# Mutational analysis of a minibinder against a Bacteroidales nucleotidyltransferase

The target was a nucleotidyltransferase from Bacteroidales.

Target sequence: MKNSIIRILKNYFSTQPIQRAWLFGSVSRGEDGPNSDVDILVEFAPNGQVSLFKHASMMTDLENILKRSVDLVSTGSHIFPWVKENIDNEKILIYERETTR

Starting binder sequence: MSKKEKKKEERLKRLEDISRSLLRVLKNRYPDFVEIENYEGFNLKEVVKYVDKVLKDAAEKASGDDKEKLKEARKEFRDLIKEN

Modelled complex:
């Protein structure tokens, strides 16, 4: 697991309209190489009004920061059941927005 | 290279990077409107034109919240184009 990747993602997501974020795919399984894609599942904040443009901008930002290809998938997307099952089996929570008390 | 020329190159790179990222988002969410699969070979002008076309076509066919999301994304994309 890449501790520096997780630290970078936590810092980035803390400034973005993100409720939760997970790693999945080869990075989460420890099967990644230095040039492997970074697969991220995000739950956008319900009142954040994240446009498709904002979604793409976040993906671009992350690719520039990480110097690796990033696949940023929303929990609100239509995901085939077998793909969703695979993600759910391997995903690792890396960011969760703090709820106000 | 002058500071002005470096700044322009950075803006065009960001335009290209966002355009390609937006196509990946659109392909995942609205695959029927991303008919050209080998767009990685497009130059900057071609990819920008294609993203705008995909956004326009998808917004025309969509309804409800999806339509408004696509319209907003297109407006934001066209604003980015105008900066360059």
């Amino acid at each position: 697991m890449k501790n520096s990747i997780i630290r970078i993602l936590k810092n980035y997501f803390s400034t973005q309209p993100i409720q939760r974020a997970w790693l999945f795919g080869s990075v989460s399984r420890g099967e990644d190489g230095p040039n492997s894609d970074v697969d991220i599942l995000v739950e956008f904040a319900p009142n954040g009004q994240v446009s498709l443009f904002k979604h793409a901008s976040m993906m671009t930002d992350l690719e520039n920061i990480l110097k690796r290809s990033v696949d940023l998938v929303s929990t609100g997307s239509h995901i085939f059941p077998w793909v969703k099952e695979n993600i759910d089996n391997e995903k690792i929570l890396i960011y969760e927005r703090e709820t106000t008390r | 290279m002058s500071k002005k020329e470096k700044k322009k190159e950075e803006r065009l790179k960001r335009l290209e990077d966002i355009s390609r990222s937006l196509l990946r988002v659109l392909k995942n969410r609205y695959p029927d409107f991303v008919e050209i699969e080998n767009y990685e070979g497009f130059n900057l002008k071609e990819v920008v034109k294609y993203v705008d076309k995909v956004l326009k076509d998808a917004a025309e066919k969509a309804s409800g919240d999806d339509k408004e999301k696509l319209k907003e994304a297109r407006k934001e994309f066209r604003d980015l184009i105008k900066e360059n």

All structures were computer models, and every effect on binding was predicted from those models rather than measured.

## The rim of the interface

The first mutant changed tyrosine 30 to arginine and glutamate 76 to alanine on the binder, and predicted binding fell relative to the starting design. Tyr30, in a loop, had only grazed target Leu52, and arginine found no stable partner. In the third helix, Ala76 still lay against target Phe53 but could not keep the glutamate's hydrogen bond to target Ser51. Binder Leu26 gained contact with Leu52, while binder Asp17 lost a backbone hydrogen bond with target Thr60. Either mutation could have been responsible, and the starting design remained the current lead.

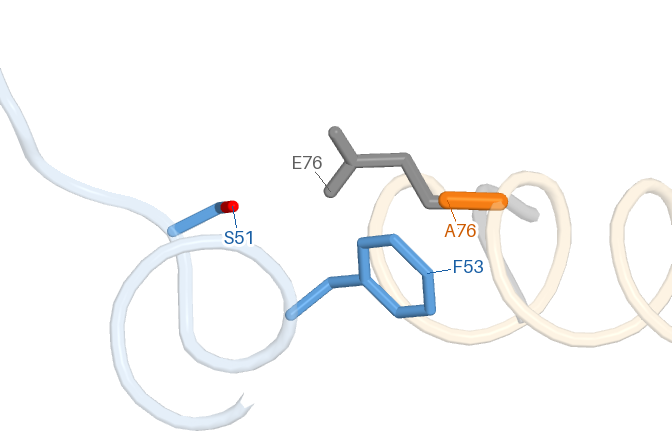
Binder glutamate 76 to alanine beside target Ser51 and Phe53, with the old side chain in gray, the new one in orange and target residues in blue. Only one of the repeated predictions is pictured each time, with dashes for its possible hydrogen bonds; the discussion ignores those that don't recur across predictions.

Changing arginine 24 to lysine and asparagine 28 to arginine in the binder's first helix gave what was likely a better binder. Lys24 preserved the packing against target Met59 and the salt bridge to Glu63, exchanging a hydrogen bond to the Val70 backbone for one to Ser69. Whereas Asn28 had scarcely reached target Asp71, the longer, positively charged arginine formed a salt bridge with it and rested against target Val73. This charge pair was a plausible source of the gain, although the mutations were not separated. The double mutant became the current lead.

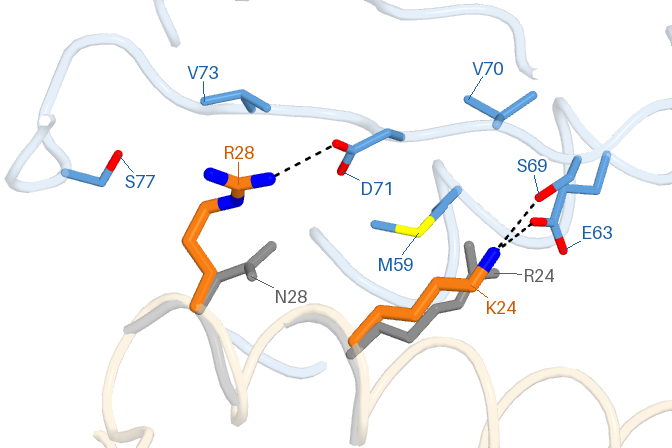
Binder arginine 24 to lysine and asparagine 28 to arginine, with target Met59, Glu63, Ser69, Asp71 and Val73.

## Around target Leu52 and Phe53

For binder leucine 22 to phenylalanine, the predicted outcome was essentially no change in affinity. Both side chains reached from the first helix to target Leu52, Phe53 and Ala56. This hydrophobic patch apparently had room for an aromatic ring without rewarding the extra bulk, and leucine was retained.

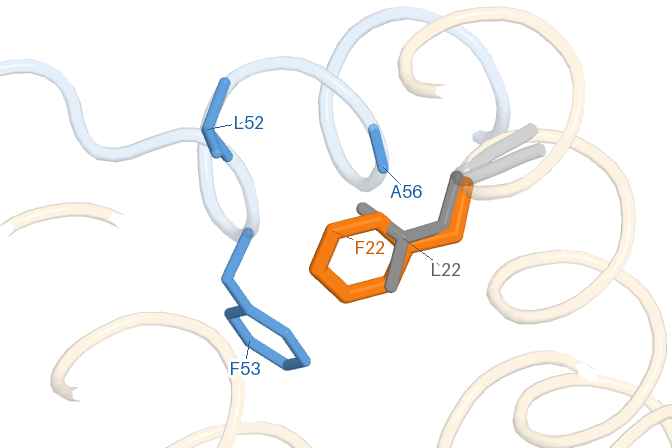
Binder leucine 22 to phenylalanine, with target Leu52, Phe53 and Ala56.

The prediction for binder leucine 22 to isoleucine was a loss of binding. Isoleucine still met target Phe53 and Ala56 but no longer reached Leu52, and binder Ser21 lost contact with target Met59. Isoleucine branches closer to the backbone than leucine or phenylalanine, which suggested that shape and reach mattered here alongside hydrophobicity. The current lead stood.

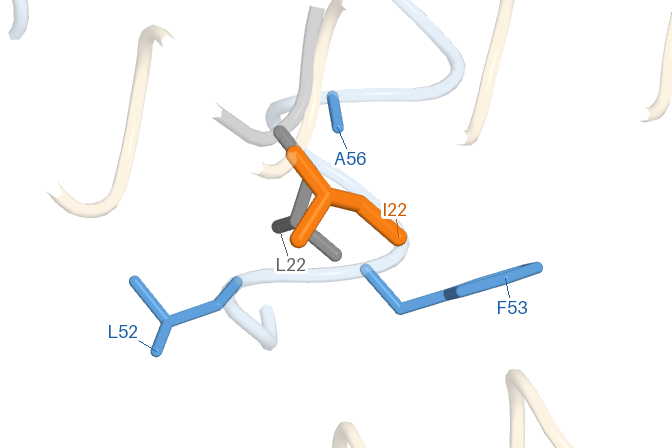
Binder leucine 22 to isoleucine, with target Leu52, Phe53 and Ala56.

In predicted binding, the mutant combining isoleucine 18 to tyrosine with lysine 24 to methionine was severely impaired. It could not be placed reliably on the target, so its contacts were unknown. Binder Ile18 had lain against target Phe53 and Thr60, where tyrosine may have been too bulky, and an uncharged methionine could not have replaced the salt bridge from Lys24 to target Glu63. Neither mutation was kept.

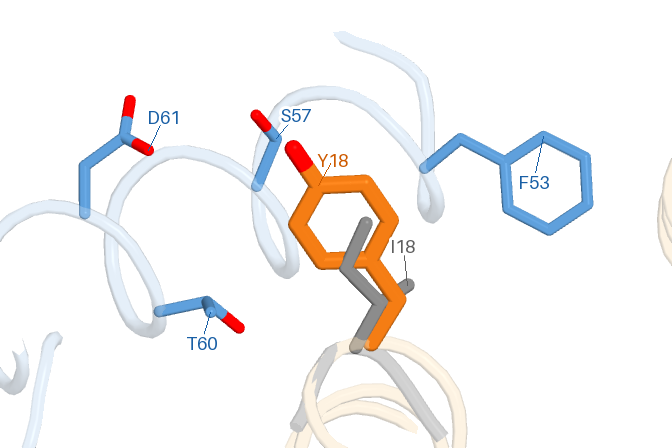
Binder isoleucine 18 to tyrosine, with target Phe53, Ser57, Thr60 and Asp61.

With glutamate 72 changed to glutamine on the binder's third helix, computed binding was level with the current lead. The glutamate had only brushed target Ser51, and glutamine made no lasting contact. The charge at this peripheral position seemed to matter little, and the mutation was set aside.

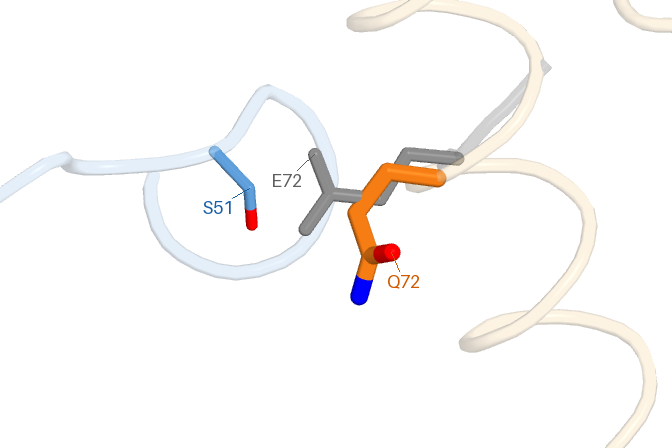
Binder glutamate 72 to glutamine, near target Ser51.

Valine 25 to proline together with glutamate 76 to glutamine was predicted to make a far poorer binder, and no dependable bound structure emerged. Binder Val25 had sat against target His55 and Ala56, while Glu76 had engaged target Ser51 and Phe53. Proline lacks the backbone amide hydrogen that a helix needs, so distortion of the first helix was a reasonable, though unproven, explanation. The current lead was unchanged.

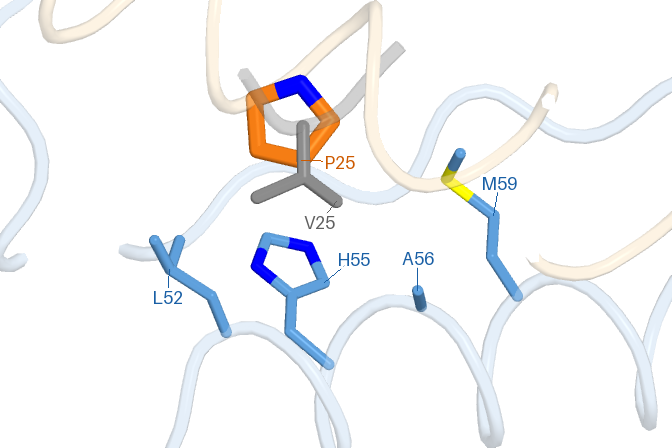
Binder valine 25 to proline, with target Leu52, His55, Ala56 and Met59.

For glutamate 76 to arginine with leucine 80 to aspartate, the predicted outcome was a loss of affinity. Both new side chains on the binder's third helix still touched target Phe53, but the hydrogen bond to target Ser51 was gone. Aspartate also put a negative charge where leucine had offered the aromatic ring a nonpolar surface. Either change could have been costly, and both were discarded.

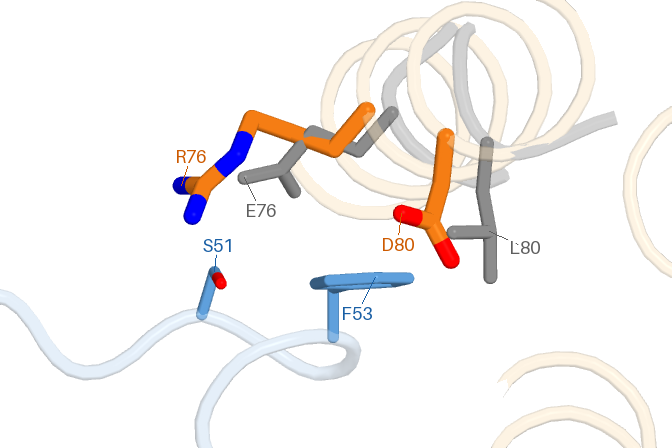
Binder glutamate 76 to arginine and leucine 80 to aspartate, with target Ser51 and Phe53.

The prediction for binder leucine 22 to lysine was a large loss of binding, with no trustworthy placement on the target. Target Leu52, Phe53 and Ala56 offered nothing to offset the burial of a charged amino group. Taken with the phenylalanine and isoleucine mutants, this implied that position 22 needed a nonpolar side chain able to span the patch. Leucine stayed.

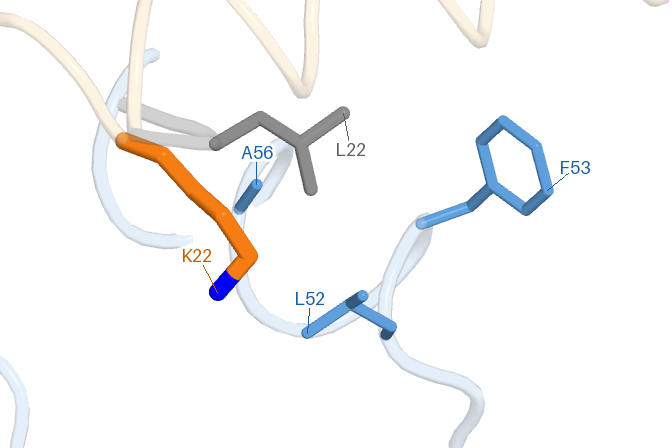
Binder leucine 22 to lysine, with target Leu52, Phe53 and Ala56.

## Along the helical faces

Predicted binding was improved in the arginine 29 to glutamate mutant. Binder Arg29, late in the first helix, had hydrogen-bonded to target His55 in the starting design, but in the current lead it made only glancing contact with target Leu52 and Ser77. Glutamate settled against Ser77, in a target loop, and formed a hydrogen bond with it. The shorter side chain, a good hydrogen-bond acceptor, appeared better matched to this polar site, and the mutant became the current lead.

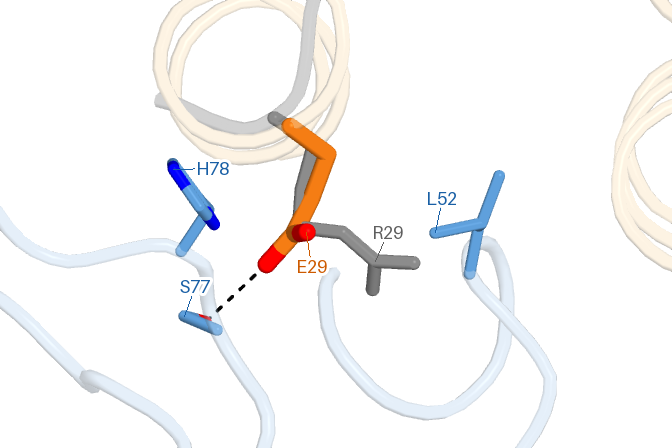
Binder arginine 29 to glutamate, with target Leu52, Ser77 and His78.

Leucine 80 to alanine on the binder left predicted binding about flat. Even alanine's methyl group stayed in touch with target Phe53, and binder Arg14 gained a hydrogen bond to target Ser57. The full bulk of leucine thus seemed dispensable, but with no advantage the mutation was not adopted.

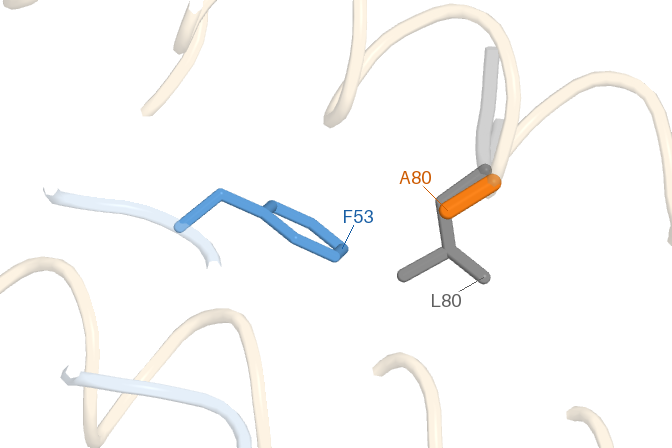
Binder leucine 80 to alanine, beside target Phe53.

Isoleucine 18 to glycine with tyrosine 30 to valine likely made a poorer binder than the current lead. Glycine gave up the packing on target Phe53 and hardly touched Thr60, while Val30 lost the tyrosine's faint contact with target Leu52. Binder Arg14, Asp17 and Ser21 also lost their links to target Asp61, Thr60 and Met59, respectively, although binder Glu29 gained contacts with target Leu52, His55 and Ser74. The pattern suggested that the helix had loosened around the glycine, but a contribution from valine could not be excluded. Both mutations were dropped.

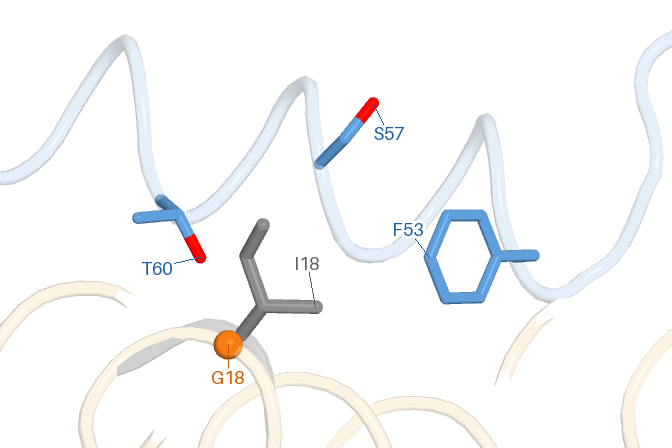
Binder isoleucine 18 to glycine, with target Phe53, Ser57 and Thr60.

For binder arginine 28 to lysine, the predicted outcome was lower affinity. Lysine maintained the salt bridge to target Asp71 but lost the arginine's packing against target Val73 and Ser77. Positive charge alone therefore seemed insufficient, with the broad, flat guanidinium group probably supplying useful surface contact as well. Arginine was retained.

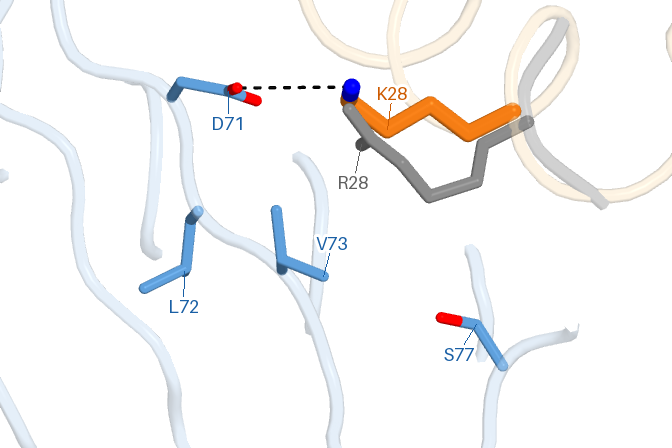
Binder arginine 28 to lysine, with target Asp71, Leu72, Val73 and Ser77.

The prediction for serine 21 to asparagine with lysine 24 to arginine was a gain in binding. Like the serine, binder Asn21 lay against target Ala56 and Met59 and hydrogen-bonded to Thr60, but its longer amide side chain also bonded to Glu63. The restored Arg24 kept the contacts with Met59 and Glu63, added a salt bridge to Asp71 and regained the hydrogen bond to the target's Val70 backbone. Elsewhere, binder Arg14 bonded to target Ser57, and binder Asp17 lost its backbone bond with Thr60. The richer polar network probably explained the gain, though neither mutation could be credited alone. Both passed into the current lead.

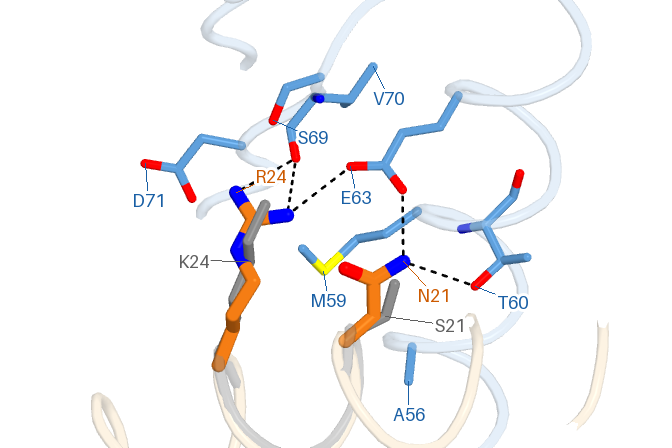
Binder serine 21 to asparagine and lysine 24 to arginine, with target Ala56, Met59, Thr60, Glu63, Val70 and Asp71.

## The outer surface and the hydrophobic patch

Predicted binding was essentially unchanged in the mutant carrying lysine 7 to glutamate and lysine 8 to arginine. These positions, early in the binder's first helix, had no persistent contact with the target before or after, which probably explained why a charge reversal passed unnoticed. The current lead was kept.

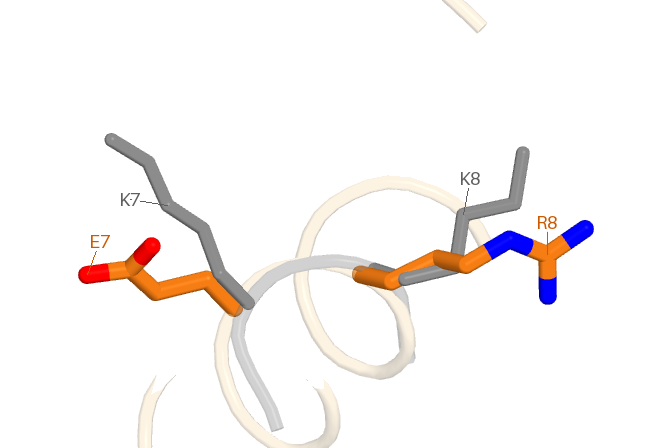
Binder lysine 7 to glutamate and lysine 8 to arginine, with no target residue near enough to be drawn.

With valine 25 to isoleucine and alanine 73 to lysine on the binder, predicted binding dropped sharply. Ile25 added target Leu52 and Met59 to the valine's contacts with His55 and Ala56, and binder Ile18 gained target Ala56 and Ser57. Lys73 still touched Leu52, as alanine had, but its third-helix neighbours Leu70 and Glu76 lost their packing on Leu52 and Phe53, respectively. The bond from binder Arg14 to Ser57 also disappeared. A long, charged residue beside Leu52 may have pushed the third helix away, although this mutant alone could not show that. It was not carried forward.

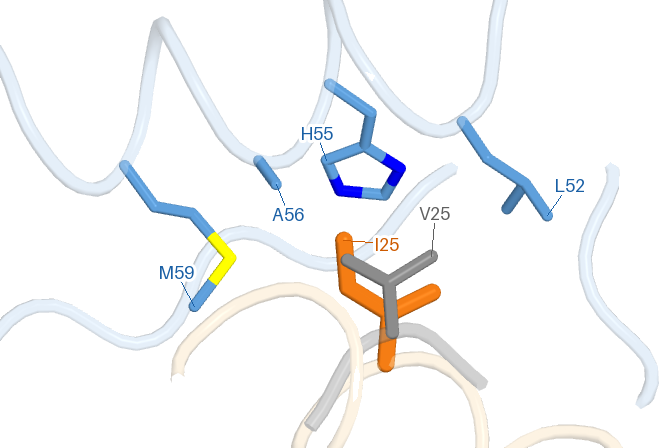
Binder valine 25 to isoleucine, with target Leu52, His55, Ala56 and Met59.

Valine 25 to isoleucine paired with leucine 80 to alanine gave a binder likely on par with the current lead. Ile25 touched target His55, Ala56 and Met59, and Ala80 remained against Phe53. Binder Ile18 gained target Ser57, while binder Leu70 again lost Leu52. Since Ala80 had been neutral earlier, isoleucine appeared to be tolerated, pointing to Lys73, alone or crowded by Ile25, as the cause of the preceding loss. The current lead stood.

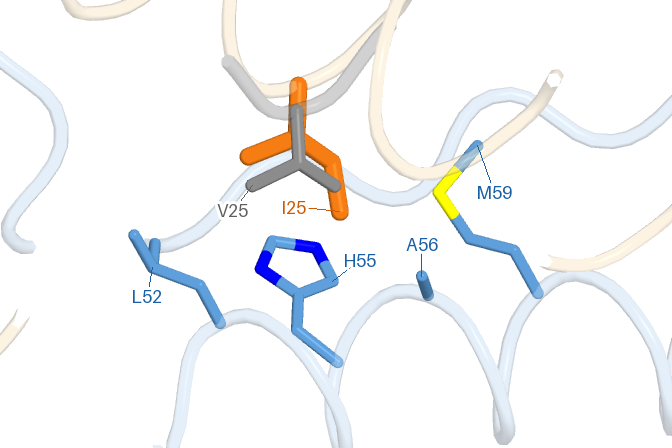
Binder valine 25 to isoleucine in the mutant that also carried Ala80, with target Leu52, His55, Ala56 and Met59.

For glutamate 29 to leucine with glutamate 76 to glutamine, the predicted outcome was a loss of affinity. Binder Leu29 still rested on target Ser77 but could not hydrogen-bond to it, and binder Arg14 lost its bond to target Ser57. Gln76 preserved both the bond to target Ser51 and the contact with Phe53. The contacts thus pointed toward position 29, although removing the charge at 76 might also have mattered. Both glutamates were retained.

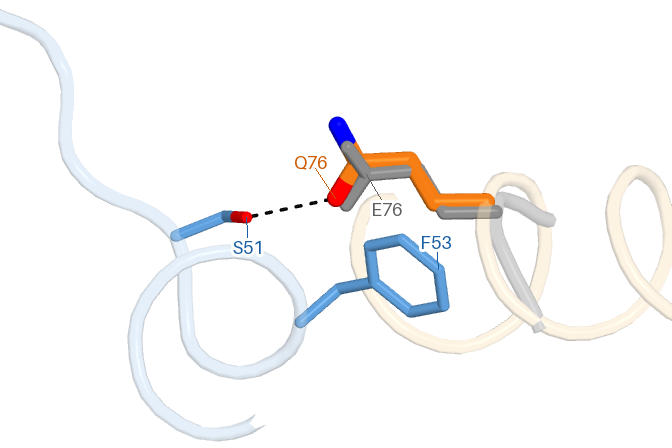
Binder glutamate 76 to glutamine, with target Ser51 and Phe53.

The prediction for binder aspartate 66 to glutamate was no appreciable change in binding. Neither side chain engaged the target from this third-helix position. The model lost the contacts of binder Arg14, Val25 and Leu70 with target Ser57, Ala56 and Leu52, respectively, and the contacts did not explain why this carried no cost. The mutation was not adopted.

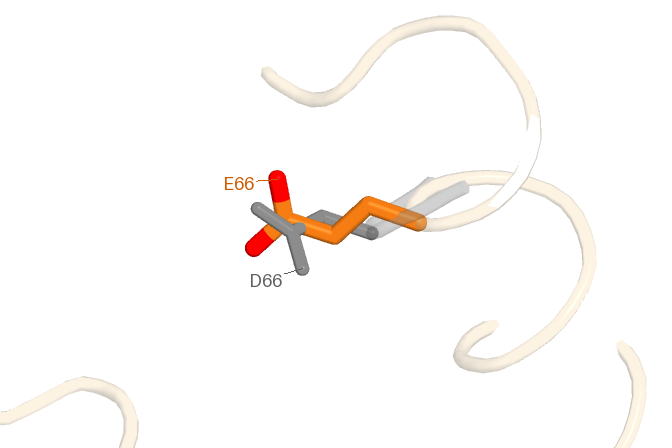
Binder aspartate 66 to glutamate, with no target residue near enough to be drawn.

## The interface as a whole

The best design carried serine 21 to asparagine, asparagine 28 to arginine and arginine 29 to glutamate, with position 24 returned to its original arginine. Its interface was modelled with confidence, and it was predicted to bind far better than the starting design.

Final binder sequence: MSKKEKKKEERLKRLEDISRNLLRVLKREYPDFVEIENYEGFNLKEVVKYVDKVLKDAAEKASGDDKEKLKEARKEFRDLIKEN

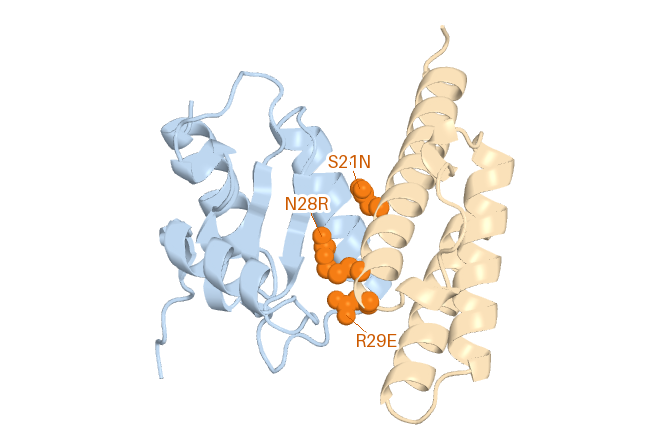
The final complex, with the target in pale blue, the binder in pale orange and the side chains that differ from the starting design as orange spheres.

The predictions favored a nonpolar centre over target Leu52, Phe53 and Ala56. Binder position 22 suited leucine or phenylalanine, position 25 valine or isoleucine, and position 18 its original isoleucine. From the third helix, Leu70 and a small Ala73 covered Leu52, while Phe77 and either leucine or alanine at position 80 met Phe53.

Around this centre, they favored polar side chains long enough to reach specific partners: binder Asn21 for target Thr60 and Glu63, arginines at 24 and 28 for the acidic edge formed by Glu63 and Asp71, and Glu29 for target Ser77. Binder Arg14 paired with target Asp61 and Glu76 with target Ser51, although neither was tested alone.

The predictions disfavored lysine or isoleucine at binder position 22 and lysine at 28. On the weaker evidence of double mutants, they also argued against glycine or tyrosine at 18, methionine at 24, proline at 25, leucine at 29, lysine at 73 and aspartate at 80. The changes tried at binder positions 7, 8, 66 and 72, which lay outside the interface or at its margin, offered no predicted benefit.